Binder design against a Nocardioidaceae metallopeptidase family protein

A tryptophan stood out in the site studied here, set in a loop with several prolines and valines beside an arginine-bearing helix. The target was a metallopeptidase family protein from a Nocardioidaceae bacterium, possibly a single domain of it, and the binder was a 70-residue minibinder. Nothing was measured in a laboratory: all structures were modelled, and each effect was judged by a computed assessment of the interface.

Target sequence: MLPGPLSPDARAAGPTSREEFDELVLSLVDRLGGRLEAELADVEFGTEDVPQVPTDWIDEPVPFGSHVRAGNRTPARIVLFRRPIEARTNTRLERAALVNEVLVEHIADLLGRDPAEIDP

Starting binder sequence: DYIFDIKKVGDDFKVKLKIDGEEYEVLVHKDENGKLDVLLVIGKSSKEEIDKIDDFFDNNSEKYSDLFLQ

Predicted starting complex, target first:
Amino acid sequence: MLPGPLSPDARAAGPTSREEFDELVLSLVDRLGGRLEAELADVEFGTEDVPQVPTDWIDEPVPFGSHVRAGNRTPARIVLFRRPIEARTNTRLERAALVNEVLVEHIADLLGRDPAEIDP
Amino acid sequence: DYIFDIKKVGDDFKVKLKIDGEEYEVLVHKDENGKLDVLLVIGKSSKEEIDKIDDFFDNNSEKYSDLFLQ
């Protein structure tokens, strides 16, 4: 096992905020993939620190994620935005709940299903 | 490199800044400790430009925080 967050000294030099976010997202994607293996086989998941919005953005909700539907030679892609999610959550449990909700919402839209079908 | 406009938008702030002579517009959240976190970038920017904006706020929150009036 690599030296890591299991020791007090490793916590001081432990994973960055970005690494922790990426690991959280990956774990939740893996959980959903275990139940939706075939449906998600051709969907790519990623993270970015901040979204970019149009120059005419005004009073619109801050996006927590986005998706692009599959093209002729490109898979569908879902992206989670770290900074907005972290700004709205104070604990790892809250953050996991929001990340899961965002994932389910975008997966449901991509697959044309109710969110309850994705994560009952 | 510097901030030249701050406007409150709801619970957040729309900020204009200059980095390496280029202007950017972002939405910023000021948390309970006064830390300034970029939430999004308005308009098109490259990954390198976004990284510079993020670094600017990570390195300068304490310097500018009192200018963000809640």

In the starting model, the binder's fourth strand and the following loop ran alongside the target from Pro51 to Thr55, while its first helix approached the target's Asp49 and Arg83. Each candidate was made from, and compared with, the best design so far, called the parent. All swaps were in the binder.

1. The swap p.Leu39Trp replaced a fourth-strand leucine that lightly brushed the target's Val50, Pro51, Arg83, Pro84, Ala87 and Arg88. Predicted affinity was far lower, and the starting design remained the parent. The candidate could not be placed on the target with confidence, perhaps because the space among those residues was too tight for an indole ring.

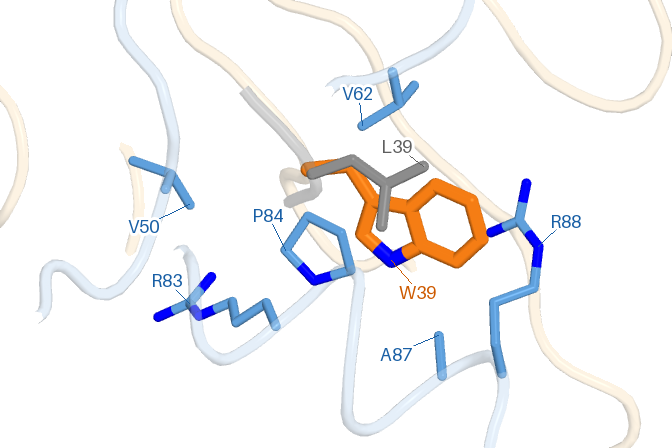
The site of p.Leu39Trp with target Val50, Arg83, Pro84 and Ala87, showing the old side chain in gray, the new one in orange and target residues in blue. In every panel, a dashed line is a polar contact in that particular model; the text counts only contacts that most of the models share.

2. This candidate combined p.Lys14Arg and p.Ser45Ala. Lys14, on the second strand, had no persistent target contact, while loop residue Ser45 made a backbone hydrogen bond to the target's Gln52. Predicted affinity was higher, and both swaps were carried forward. Arg14 hydrogen-bonded to the backbone of the target's Trp57, Ala45 kept the Gln52 bond, and binder Leu39 settled against target Arg83 and Ala87. The guanidinium group's reach may have helped, but neither swap was tested alone.

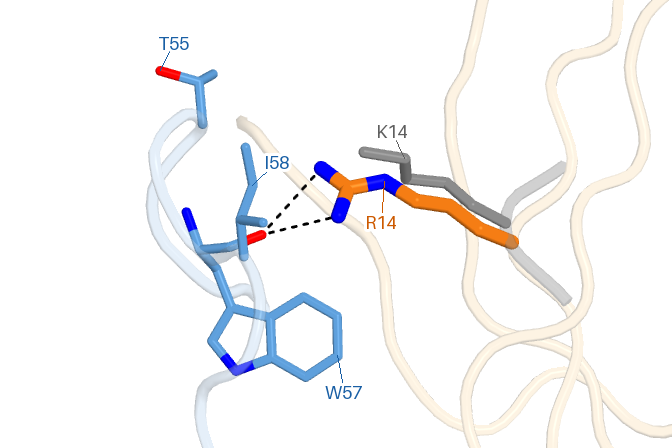
The swap p.Lys14Arg beside target Thr55, Trp57 and Ile58.

3. In p.Lys44Glu, the charge was reversed on a loop residue that only grazed the target's Gln52. Predicted affinity was essentially unchanged, so the parent stayed. Glutamate grazed Gln52 too, suggesting a largely exposed position where charge mattered little.

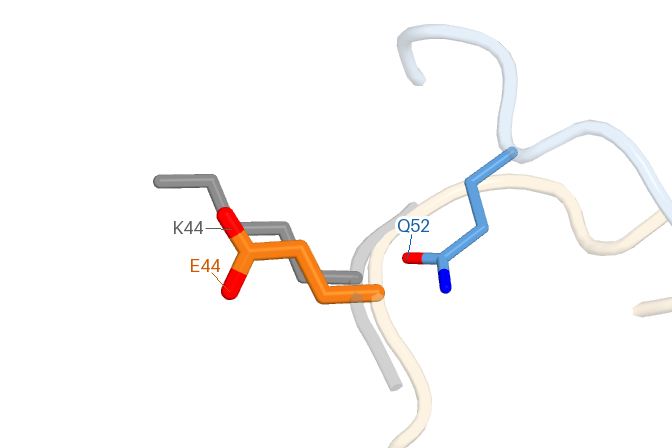
The swap p.Lys44Glu near target Gln52.

4. The swap p.Ala45Val enlarged the loop alanine whose backbone bonded to the target's Gln52. The candidate had lower predicted affinity and was set aside. That bond survived and binder Arg14 came to rest on target Trp57, but binder Val38 lost a backbone hydrogen bond to target Arg83. A branched side chain may have fitted poorly where the loop led into the helix.

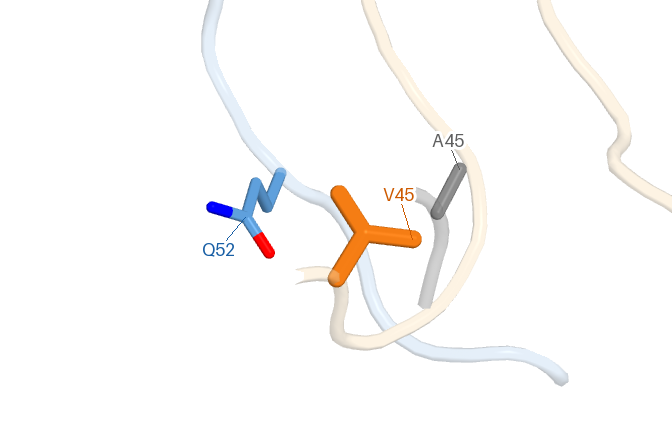
The swap p.Ala45Val next to target Gln52.

5. With p.Gly43Val, a side chain was added to the loop glycine that paired, backbone to backbone, with the target's Val53. Predicted affinity was much lower, and the glycine was retained. Val43 lost the pairing and only skimmed target Gln52 and Val53, while binder Arg14 lost its bond to target Trp57. The close approach of the chains probably depended on glycine's small size or backbone freedom.

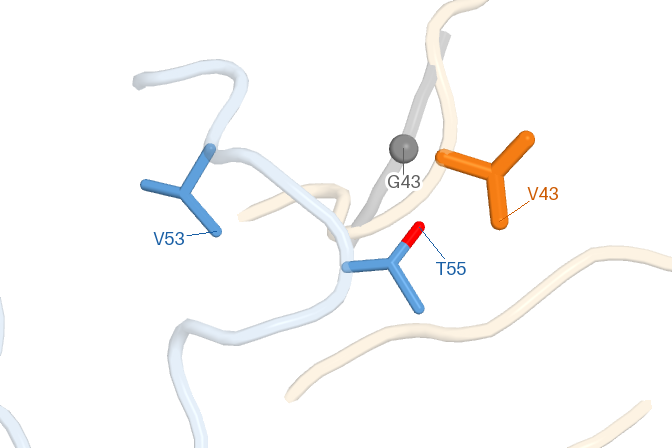
The swap p.Gly43Val with target Val53 and Thr55.

6. The swap p.Val41Arg altered a fourth-strand residue whose main chain hydrogen-bonded to those of the target's Pro51 and Val53. It gave far lower predicted affinity and was dropped. The bonds persisted and the arginine lay against target Val50, so no lost contact explained the result. A long, charged side chain may have been costly beside this nonpolar residue.

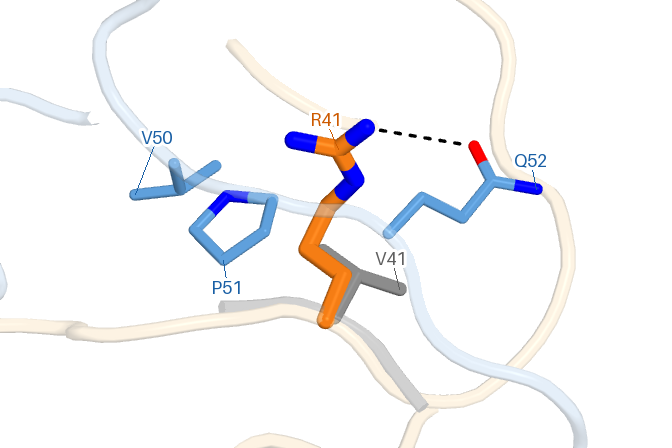
The swap p.Val41Arg alongside target Val50, Pro51 and Gln52.

7. Here p.Arg14Met accompanied p.Leu40Phe. Arg14 had bonded to the backbone of the target's Trp57, and fourth-strand Leu40 had rested on target Pro51 and Val53. Predicted affinity hardly moved, and the parent was kept. Met14 made no lasting contact, whereas Phe40 extended its packing to target Trp57, Val62 and Pro63. Wider nonpolar contact might have offset the lost hydrogen bond, or both swaps might have mattered little.

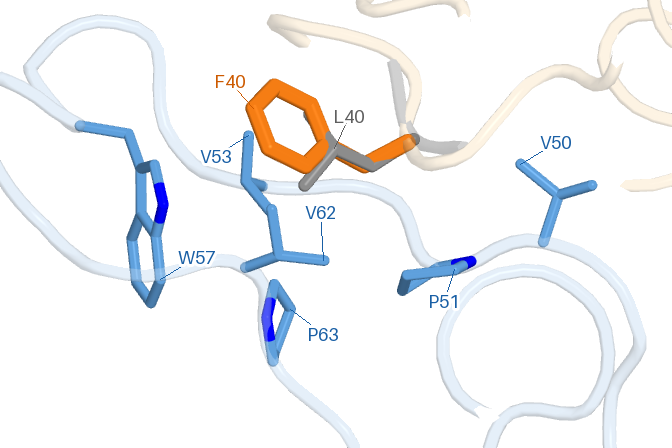
The swap p.Leu40Phe among target Pro51, Val53, Trp57, Val62 and Pro63.

8. The pair p.Arg14Thr and p.Ile42Ala replaced the arginine bonded to the target's Trp57 and a fourth-strand isoleucine lying on target Val53 and Thr55. Predicted affinity was lower, and neither swap was adopted. Thr14 met target Ile58 instead, and Ala42 scarcely reached target Val53, Pro54 and Thr55. Lost nonpolar cover was a plausible cause, though it could not be separated from the loss of the arginine.

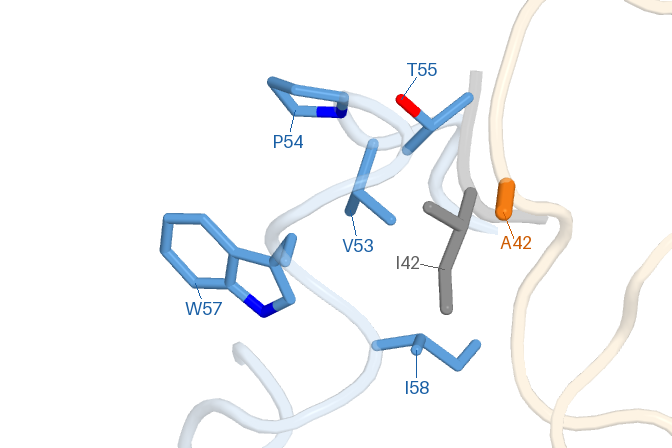
The swap p.Ile42Ala facing target Val53, Pro54, Thr55 and Trp57.

9. The swap p.Val26Ala shortened a third-strand residue with no regular target contact. Predicted affinity was higher, and this candidate became the parent. Ala26 also stayed clear of the target, but binder Val38 now packed on target Val50, and binder Asp37 formed a salt bridge with target Arg83, close to binder Lys35. Binder Leu39 eased away from target Arg83 and Ala87. The effect was presumably indirect, perhaps a change in how the binder's sheet sat.

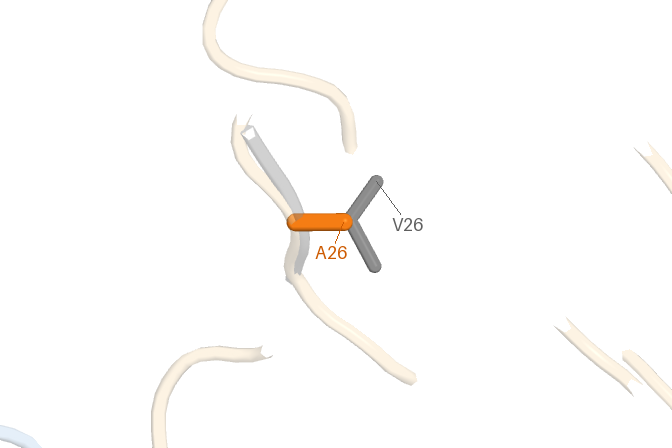
The swap p.Val26Ala, with no target residue near enough to draw.

10. In p.Val41Ser, a small polar residue replaced the valine paired with the target's Pro51 and Val53. The result was lower predicted affinity, so valine stayed. The backbone bonds were again intact, leaving no explanation in the contacts. Serine favors strands less than valine does and may have supported the pairing less well.

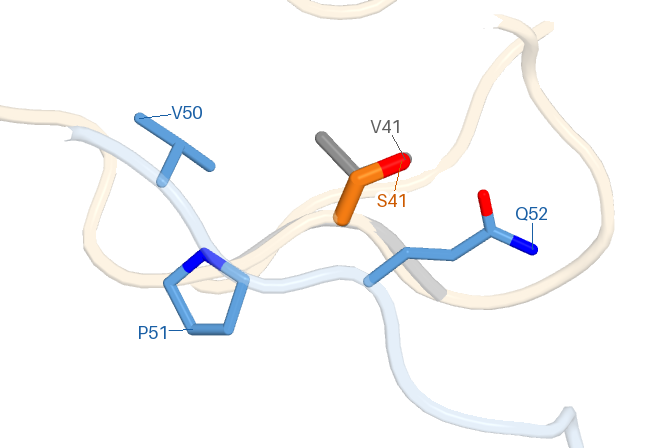
The swap p.Val41Ser beside target Val50, Pro51 and Gln52.

11. The swap p.Ala45Asp put a charge on the loop alanine, which in this parent had only glancing contact with the target's Gln52. Predicted affinity was far lower, and the swap was discarded. Aspartate made equally little contact, while binder Gly43 lost a backbone hydrogen bond to target Gln52 and binder Val38 left target Val50. As with valine, the larger residue may have disturbed the loop.

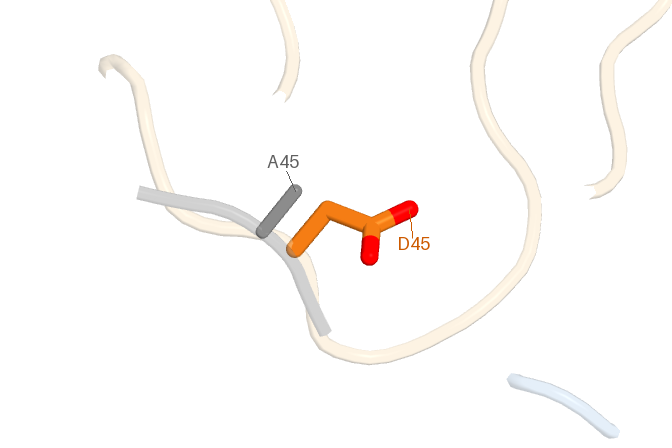
The swap p.Ala45Asp, with no target residue within drawing distance.

12. This candidate carried p.Lys35His and p.Ala45Leu. Lys35, on the fourth strand, had sat near the like-charged Arg83 of the target, and Ala45 had just grazed target Gln52. Predicted affinity was much lower, leaving the parent in place. His35 held no contact, and Leu45 made a backbone bond to Gln52, but binder Gly43 lost its own, and binder Ile50 and Asp54 came off target Val50. Earlier swaps at position 45 cast suspicion on the leucine, although histidine could have contributed.

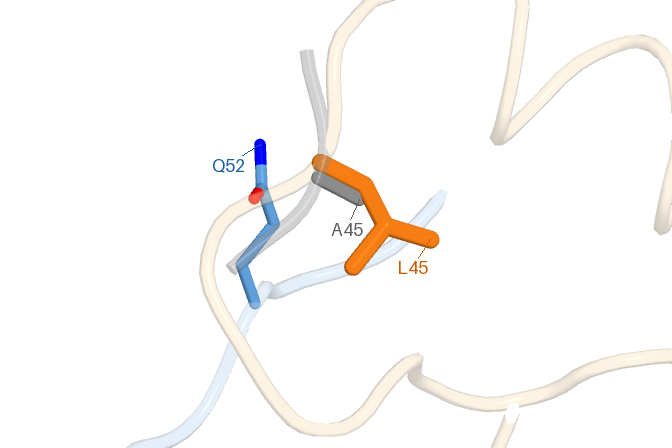
The swap p.Ala45Leu by target Gln52.

13. With p.Val41Phe, an aromatic ring replaced the valine whose backbone bonded to the target's Pro51 and Val53. Far lower predicted affinity ruled it out. Phe41 kept those bonds and packed on target Val50, while binder Val38 lost that residue and binder Asp37 lost its salt bridge to target Arg83. Taken with arginine and serine, this suggested a need for a compact, strand-favoring side chain.

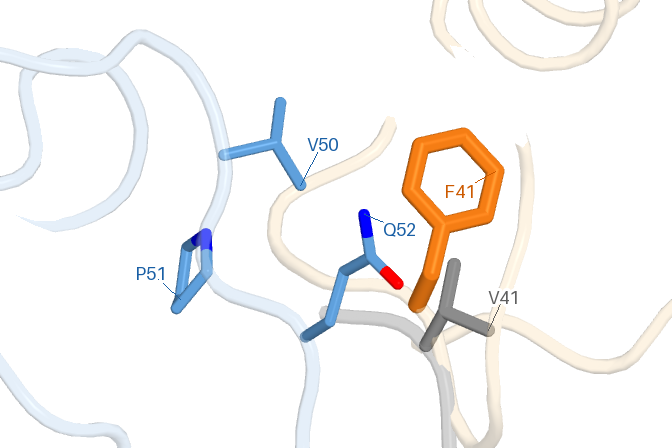
The swap p.Val41Phe against target Val50, Pro51 and Gln52.

14. The swaps p.Asp12Leu and p.Leu39Ala were made together. Asp12, on the second strand, had formed a salt bridge with the target's Arg88, and Leu39 had loosely bordered target Val50, Pro51 and the helix around Ala87. Predicted affinity was far lower, and both were rejected. Leu12 only skimmed target Val62 and Ala87, Ala39 made faint contacts, and binder Leu40 came off target Val62. The lost salt bridge, the newly exposed leucine or a gap at position 39 could each have been responsible.

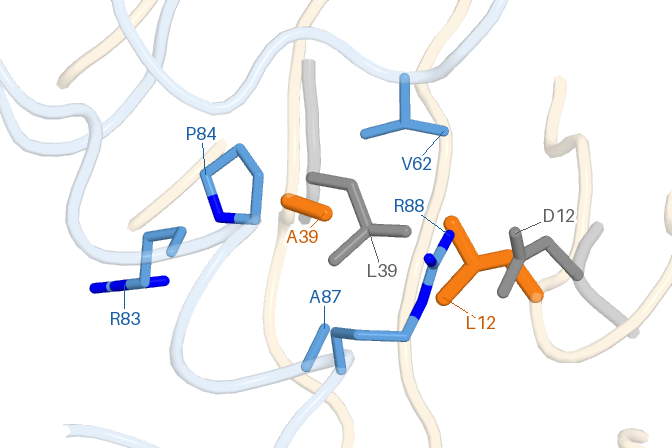
The swaps p.Leu39Ala and p.Asp12Leu with target Val62, Arg83, Ala87 and Arg88.

15. The swap p.Leu40Tyr changed the leucine that now nestled among the target's Pro51, Val53, Trp57 and Val62. Predicted affinity was markedly lower, and leucine was retained. Tyrosine kept these contacts and added target Pro63, as phenylalanine had. Its hydroxyl may have been buried without a partner, though phenylalanine had been tested in a different parent and with another swap.

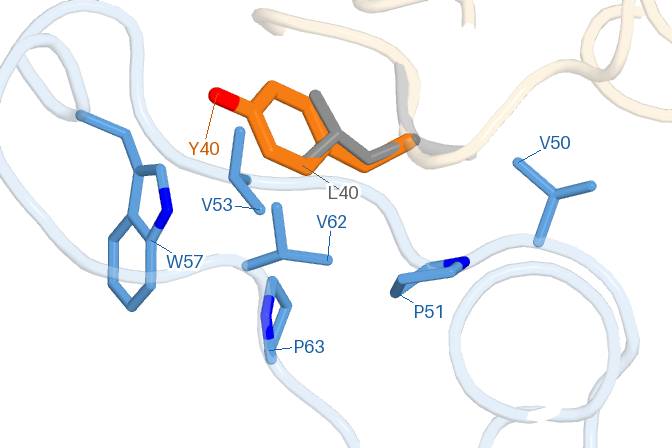
The swap p.Leu40Tyr amid target Pro51, Val53, Trp57, Val62 and Pro63.

16. In p.Asp12Asn, the charge was removed from the aspartate bridging to the target's Arg88. Predicted affinity stayed about level, and the parent was unchanged. Asn12 lost the bridge and merely brushed target Val62. The bridge therefore seemed dispensable, which pointed to Ala39 or the nonpolar Leu12 as the likelier problem in candidate 14.

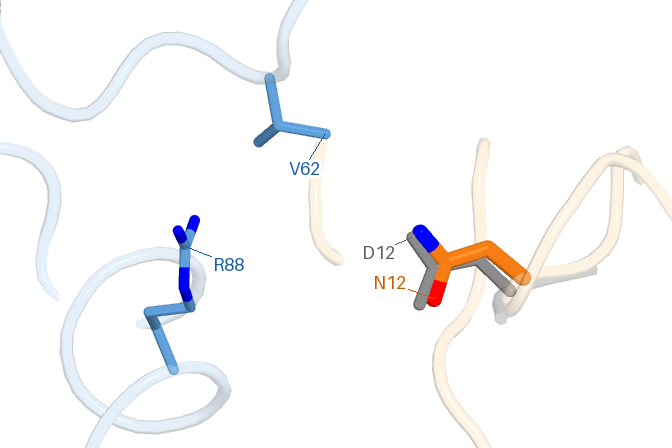
The swap p.Asp12Asn near target Val62 and Arg88.

17. The swap p.Asp54Leu replaced a first-helix aspartate that packed on the target's Val50 and bridged to target Arg83, but lay near the like-charged target Asp49. Predicted affinity was higher, and the swap was kept. Leu54 packed against Asp49 and Arg83, and binder Ala45 and Ile50 engaged target Gln52. Relief of repulsion and added packing probably outweighed the loss of the Arg83 salt bridges from binder Asp54 and Asp37, although binder Asp51 now approached target Asp49.

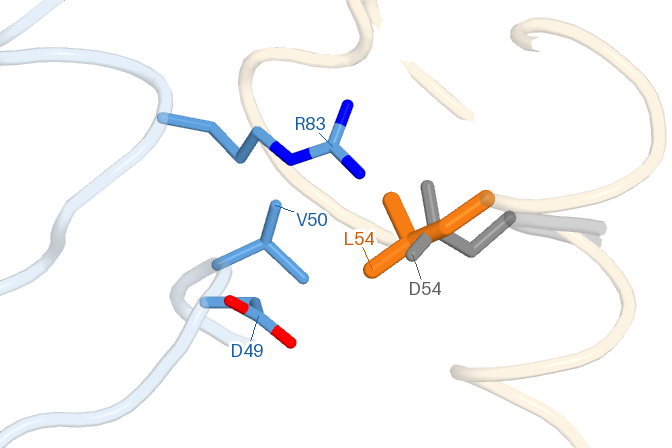
The swap p.Asp54Leu with target Asp49, Val50 and Arg83.

Candidate 17 was the best design overall, carrying p.Lys14Arg, p.Val26Ala, p.Ser45Ala and p.Asp54Leu. Its interface was modelled with confidence, and its predicted affinity was far higher than that of the starting design.

Final binder sequence: DYIFDIKKVGDDFRVKLKIDGEEYEALVHKDENGKLDVLLVIGKASKEEIDKILDFFDNNSEKYSDLFLQ

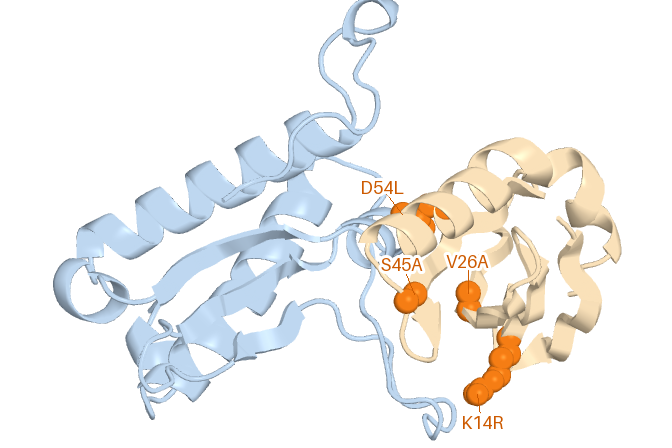
The final complex, with the target in pale blue, the binder in pale orange and side chains that differ from the start as orange spheres.

For this target, the predictions favored a binder strand paired with the loop backbone at Pro51 and Val53. Binder position 41 was best served by a compact valine and position 43 by glycine. Nonpolar side chains flanked that pairing: binder Leu40 covered target Pro51, Val53, Trp57 and Val62, and binder Ile42 covered target Val53, Thr55 and Trp57. Leucine at 39 and a small residue at 45 were also preferred, though some of that evidence came from paired swaps.

Where the binder's helix faced target Asp49 and Arg83, the models favored leucine over aspartate at 54, with binder Asp58 providing a salt bridge to Arg83. Binder Arg14 offered a hydrogen bond to the target's Trp57 backbone, but its separate worth was unresolved. Alanine at 26 helped from outside the interface, and charge at 12 and 44 appeared to matter little. The predictions argued against tryptophan at 39, tyrosine at 40, bulky or polar residues at 41, valine at 43, and branched or acidic residues at 45, even where such swaps added contacts.